The target is a thiamine-binding protein domain-containing protein from saccharomyceta.

Target sequence: MDPKTIETPASCYVDFCLVPVGTGNVSVANEVAEVQKLLKASGLKYTMHSAGTTVEGNWDEVMRVIGQAHTVVHRGGVQRVQTSMRVGSRTDKKQTAEDKVKRVQDILASS

Starting binder sequence: HSAREEMVEFARQEFYLLPDDGEDYLPKEQVLLAAYWVIREFIDDLELAARAWQYMVDFAAKGSDRIYFEQFKQAFLDFFRSQ

Predicted complex (target, then binder):
């Protein structure tokens, strides 16, 4: 099988968080702002969660935008950037049933 | 297992995915990566999640260059108790 004949999935769902490393500064407000600017320009469907983001769209476009976020942060003088991400793709339906049975009240009640 | 125990075990798994080989601590910025996933797993309300995130940012800012799991765990337990 020649890998060059294998296309990436048409769509994906990505949850990611991008942080600078080695700066000594734990604020990520600038990085979040740059990610948001890139996602707005991309036209991809996204939602911000704290300092992280969920994004839906074409696999290559989503991964490109995340890569571009690294470049923009590097251009600001940050030598190390780390992203943690969770990626899903499916071919039948976009159905994400998040069953949030573990809520704040449940955690407090267990103490 | 209680919901608290489930959160603690999830937090342990997220924390220990990140250290360099042979190390059992994280620098403050990497602590925030682990914190993100704990928040995403256990807090559905966006406003509460934002408060949890800021709490963990403040926790990490006060921390040394080496943050151990027990400190990370206790920060989350303290946050939830304060809510």
């Amino acid at each position: 099988m020649d890998p060059k004949t294998i296309e990436t999935p048409a769509s994906c769902y990505v949850d990611f968080c991008l942080v600078p490393v080695g700066t000594g500064n734990v604020s990520v407000a600038n990085e979040v702002a740059e990610v948001q600017k890139l996602l707005k320009a991309s036209g991809l469907k996204y939602t911000m969660h704290s300092a992280g983001t969920t994004v839906e769209g074409n696999w290559d476009e989503v991964m490109r935008v995340i890569g571009q976020a690294h470049t923009v942060v590097h251009r600001g003088g940050v030598q190390r950037v780390q992203t943690s991400m969770r990626v899903g793709s499916r071919t039948d339906k976009k159905q994400t049933a998040e069953d949030k049975v573990k809520r704040v009240q449940d955690i407090l009640a267990s103490s | 297992h209680s919901a608290r125990e489930e959160m603690v075990e999830f937090a342990r798994q997220e924390f220990y995915l990140l250290p360099d080989d042979g190390e059992d601590y994280l620098p403050k910025e990497q602590v925030l990566l682990a914190a993100y996933w704990v928040i995403r797993e256990f807090i559905d309300d966006l406003e509460l999640a934002a408060r949890a995130w800021q709490y963990m940012v403040d926790f990490a800012a006060k921390g040394s260059d080496r943050i151990y799991f027990e400190q990370f765990k206790q920060a989350f337990l303290d946050f939830f108790r304060s809510q």

Nothing was measured in a lab: all structures and outcomes here are computed predictions.

The first step was Leu33His in the binder's second helix, where leucine packed against the target's Cys17, Val19, Gln82 and Ser84. The complex was predicted to be about as tight as with the incumbent, the best design so far, which stayed. Histidine left Cys17 but reached Thr83 and hydrogen-bonded to Ser84, while the binder's Gln30 lost its bond to the target's Gln82. Gains and losses probably cancelled.

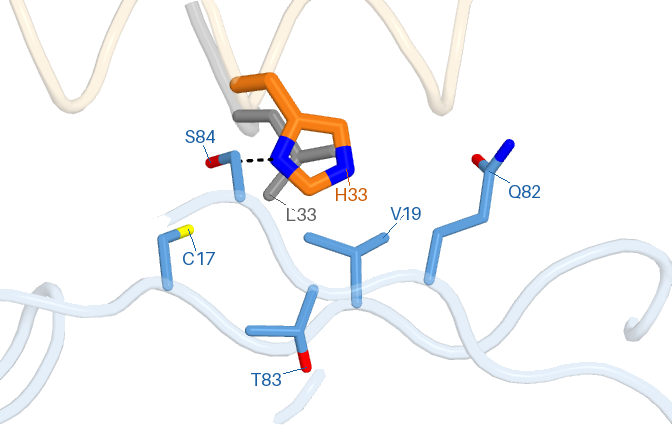
Leu33His beside the target's Cys17, Val19, Gln82, Thr83 and Ser84, with the old side chain gray, the new one orange and target residues blue. The close-ups each come from a single predicted structure, whose polar contacts are dashed; the text follows the consensus of the predictions, so the two can differ.

Leu33Ile replaced the same leucine, with the same contacts. Predicted binding stayed put, and so did the incumbent. Isoleucine, branched closer to the backbone, touched only the target's Val19 and Gln82, a loss this design apparently tolerated.

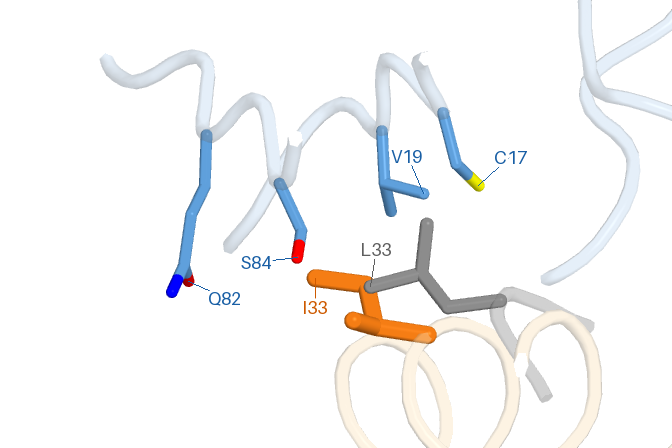
Leu33Ile with the target's Cys17, Val19, Gln82 and Ser84.

Trp37Ala, Phe42Tyr and Asp44Glu came together. The tryptophan had packed against the target's Asp15, Ser84, Met85 and Arg86 and hydrogen-bonded to Ser84, the phenylalanine had touched Ile107, and the aspartate Lys100. The trio boosted predicted affinity and became the incumbent. None of the new residues held a steady contact, but the binder shifted: its Tyr36 now hydrogen-bonded to the backbone of the target's Asp15 and Phe16, and its Glu29 to Thr23. Better seating may explain the gain, though this step could not divide the credit.

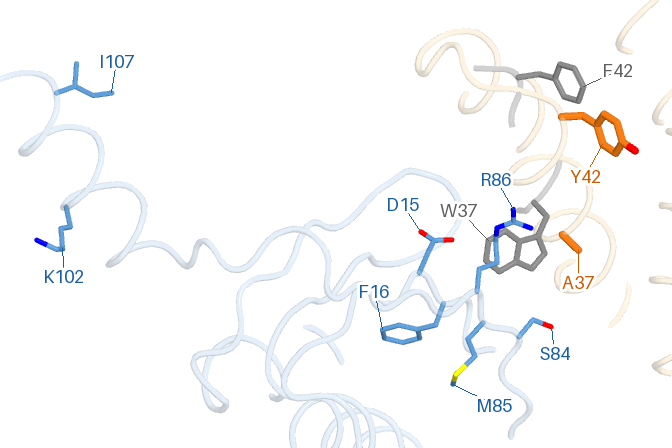
Trp37Ala and Phe42Tyr near the target's Asp15, Ser84, Arg86 and Ile107.

Ala37Trp put tryptophan back where alanine had no lasting contact. The computed binding outlook was negative, and alanine stayed. Tryptophan recovered its contacts, but the pose moved, costing the binder's Tyr36 its backbone bonds and its Asp20 a salt bridge to the target's Arg80. The bulky ring probably obstructed a better fit for other residues.

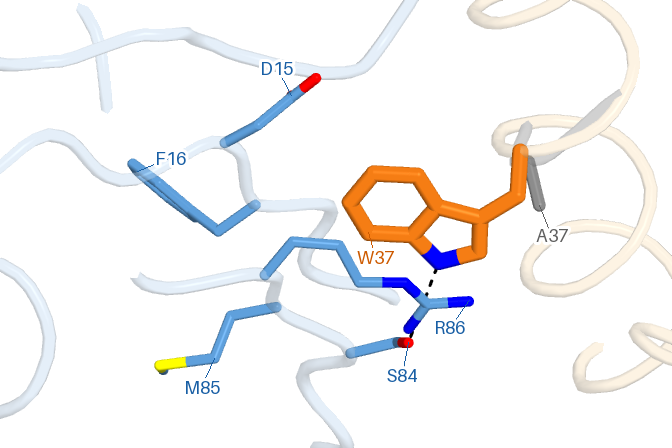
Ala37Trp with the target's Asp15, Phe16, Ser84, Met85 and Arg86, the old binder laid onto the new pose.

Asp20Gln neutralized the binder loop residue that paired with the target's Arg80. The predicted verdict was strongly detrimental, and the variant was dropped. It could not be placed reliably on the target, suggesting that this design depended on a negative charge facing Arg80.

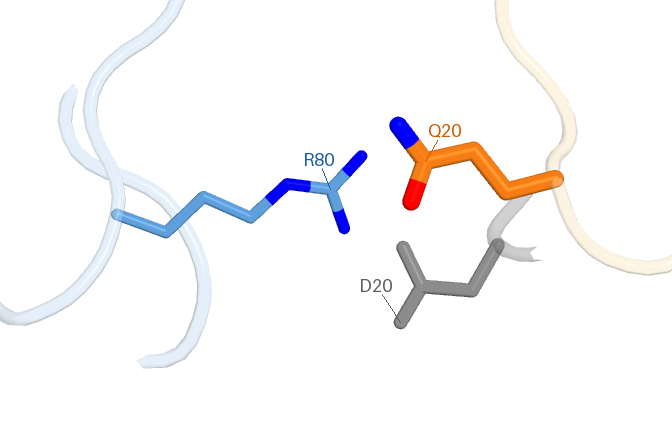
Asp20Gln with the target's Arg80.

Gln30His changed a residue in the second helix that rested on the target's Val21 and hydrogen-bonded to Gln82. The complex was predicted to be far looser, leaving the incumbent in place. No dependable pose emerged. Perhaps a rigid ring could not reproduce the reach and bonding geometry of the flexible amide.

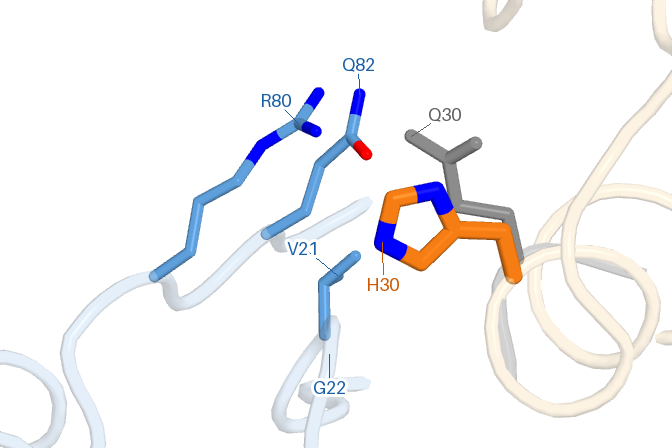
Gln30His near the target's Val21, Gly22, Arg80 and Gln82, the variant laid onto the earlier design's pose.

The next step combined Pro27Glu, Ala37Trp and Glu47Lys. The proline, in a binder loop, had only grazed the target's Val21, and the other two had no stable contacts. Predicted binding held level, so none was adopted. Glu27 formed a salt bridge with the target's Arg80, and Lys47 made no steady contact. Trp37 packed against the target's strands, while the binder's Tyr36 again lost its backbone bonds. A helpful charge may have offset an unhelpful ring.

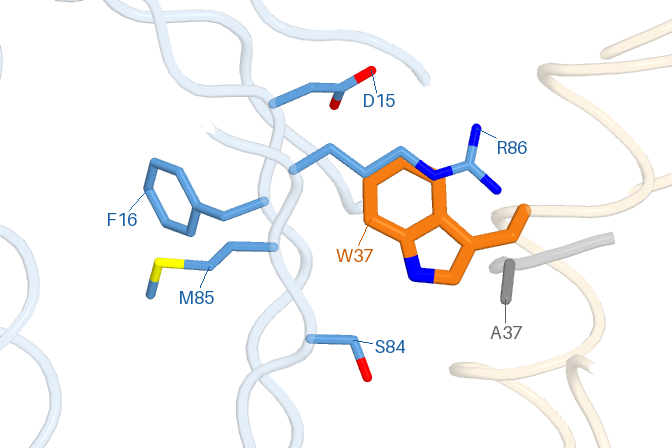
Ala37Trp with the target's Asp15, Phe16, Ser84, Met85 and Arg86.

Leu33Ile was then tried on the Ala37 incumbent, whose leucine lay against the target's Cys17, Val19 and Gln82. It severely compromised predicted affinity and was discarded. The binder's position became uncertain, although the starting design had tolerated the same substitution. Possibly the shifted binder, without Trp37's packing, relied more on leucine's exact shape.

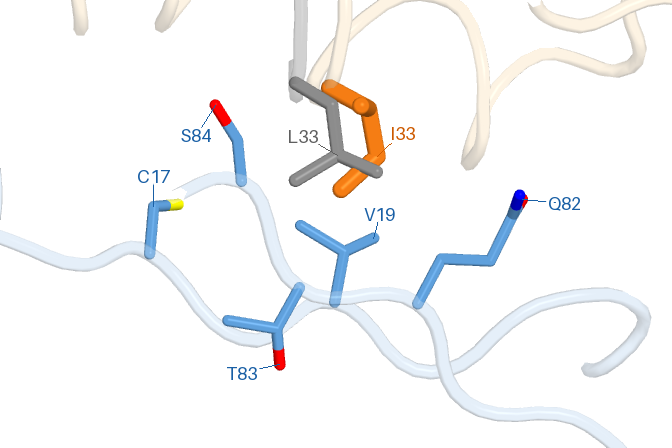
Leu33Ile with the target's Cys17, Val19, Gln82, Thr83 and Ser84.

Pro27Glu alone replaced the proline that skimmed the target's Val21. The computed outlook was strongly positive, and this became the incumbent. Glutamate bridged to the target's Arg80, giving that positive side chain an acidic partner besides the binder's Asp20. The bridge was the likely source of the gain, which the companion substitutions had apparently masked earlier.

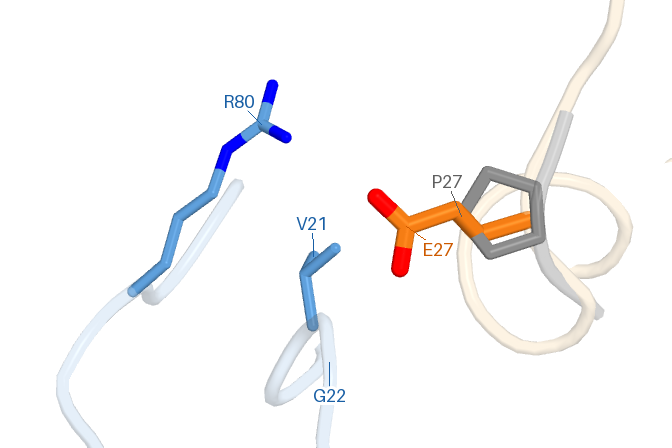
Pro27Glu with the target's Val21, Gly22 and Arg80.

Leu18Asn, Ala60Asp and Ala61Arg formed one step. The leucine had brushed the target's Gln82 and Ser84, and both alanines had lightly touched Val26. The predicted verdict was heavily detrimental, so the incumbent stood. No trustworthy pose was found. Charges beside a greasy valine may have been costly, as may losing the leucine, but no substitution could be blamed individually.

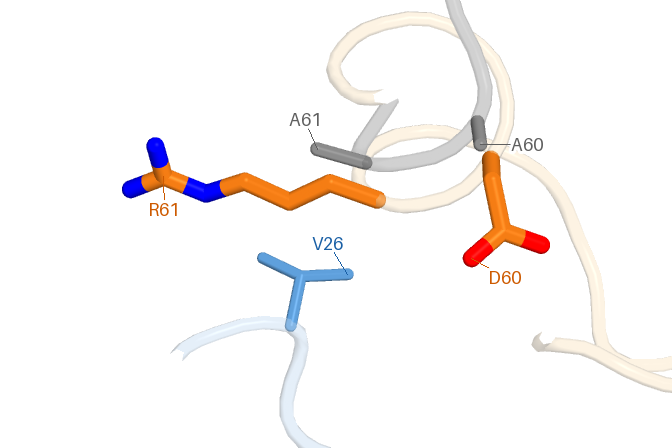
Ala60Asp and Ala61Arg near the target's Val26.

Asp20Tyr, Leu33His and Val57Tyr followed. The aspartate had paired with the target's Arg80, the leucine had covered Cys17, Val19, Gln82 and Ser84, and the valine had just reached Val26. The complex was expected to be much looser, and the set was rejected. With no reliable placement to inspect, crowding by the new rings was plausible, but the responsible substitution remained unknown.

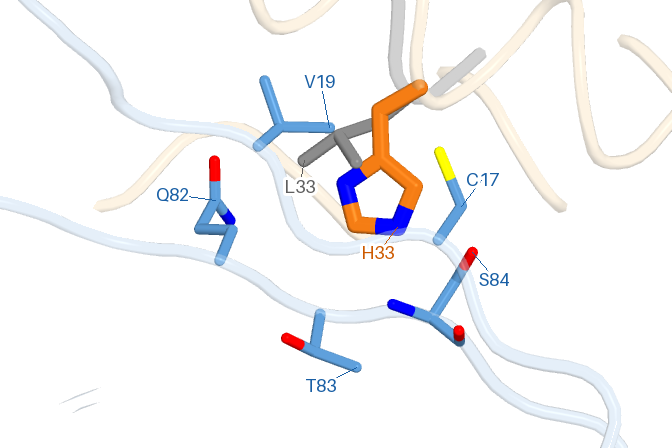
Leu33His with the target's Cys17, Val19, Gln82, Thr83 and Ser84.

Leu33Ile returned, now alongside Glu27, replacing a leucine that contacted the target's Cys17, Val19, Gln82 and Ser84. Predicted binding fell steeply, and leucine stayed. The pose was again unresolved, so the added salt bridge apparently could not compensate for altered packing in the shifted binder.

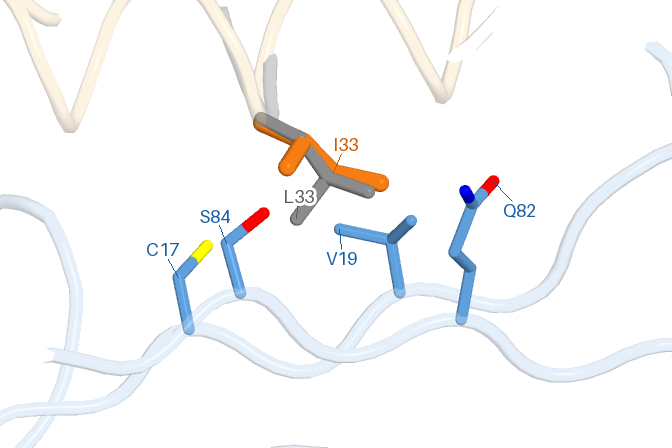
Leu33Ile with the target's Cys17, Val19, Gln82 and Ser84, the variant laid onto the earlier design's pose.

Leu32Val shortened a side chain in the second helix that leaned on the target's Val26. It badly compromised predicted affinity and was not kept. Valine still touched Val26, so the contacts did not explain the drop. Its shorter reach or poorer suitability for helices may have contributed.

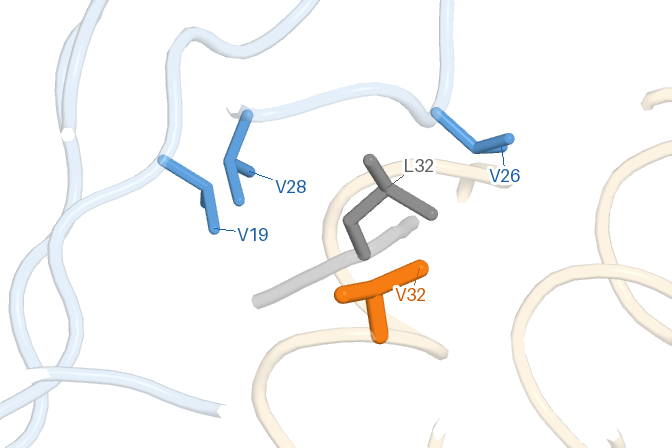
Leu32Val with the target's Val19, Val26 and Val28.

Asp20Gln was tried on the Glu27 incumbent, again replacing an aspartate paired with the target's Arg80. The computed outlook was positive, and the variant became the incumbent. Glutamine hydrogen-bonded to Arg80 and packed on Gln82. The binder's Leu18 also gained a backbone hydrogen bond with the target's Gln82, and its Glu29 reached Val19. Earlier, this substitution had removed Arg80's acidic partner; now Glu27 probably filled that role, freeing position 20 for a longer, neutral residue.

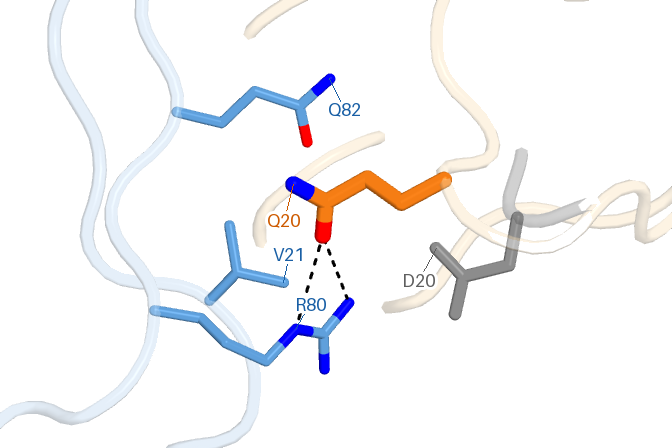
Asp20Gln with the target's Val21, Arg80 and Gln82.

Glu41Leu replaced a glutamate in the second helix that formed a salt bridge with the target's Arg86. The predicted verdict was detrimental, and glutamate remained. Leucine hardly met Arg86, and the lost charge pairing was the probable cost.

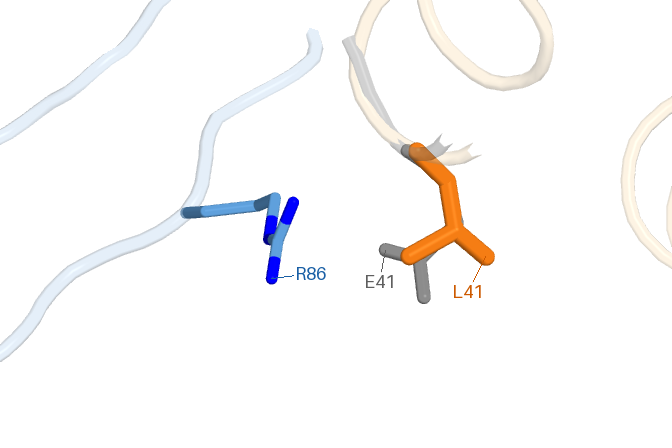
Glu41Leu with the target's Arg86.

Glu41Asp shortened that same partner of the target's Arg86 while keeping its charge. The complex was predicted to be looser, and the incumbent held. Aspartate still bridged to Arg86, but the binder's neighboring Arg40 lost its salt bridge to the target's Asp15 and its packing on His49. Glutamate's extra length probably let both bridges coexist.

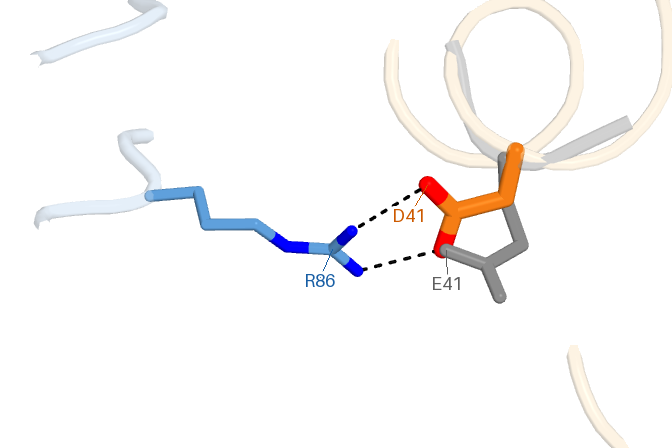
Glu41Asp with the target's Arg86.

The best design carried Asp20Gln, Pro27Glu, Trp37Ala, Phe42Tyr and Asp44Glu. It was predicted to bind far better than the starting design, with a confidently modelled interface.

Final binder sequence: HSAREEMVEFARQEFYLLPQDGEDYLEKEQVLLAAYAVIREYIEDLELAARAWQYMVDFAAKGSDRIYFEQFKQAFLDFFRSQ

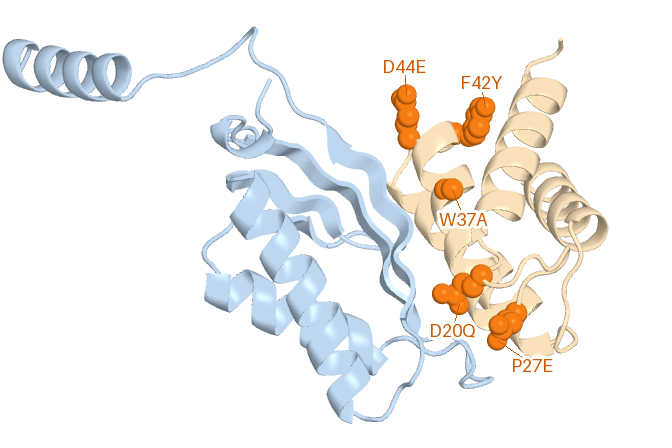
The whole final complex, with the target pale blue, the binder pale orange and side chains that differ from the start as orange spheres.

The predictions favored a binder that met the target's charges at the right distance: Glu27 facing Arg80, with neutral Gln20 alongside once that acid was present, and Glu41 reaching Arg86. They favored the binder's Leu32 on the target's Val26, Leu33 across Cys17 and Val19, and Gln30 bonded to Gln82. Small Ala37 seemed to let the binder's Tyr36 reach the backbone of the target's Asp15 and Phe16. Tyr36 itself was never varied, nor were three other apparent anchors of the binder: Glu29 on the target's Gly22 to Gly24 loop, Arg40 on Asp15, and Trp53 on Ser50 and Ala51.

In the improved binder, the predictions argued against tryptophan at 37, histidine at 30, valine at 32, isoleucine at 33, a shorter or nonpolar residue at 41, and leaving the target's Arg80 without an acidic partner.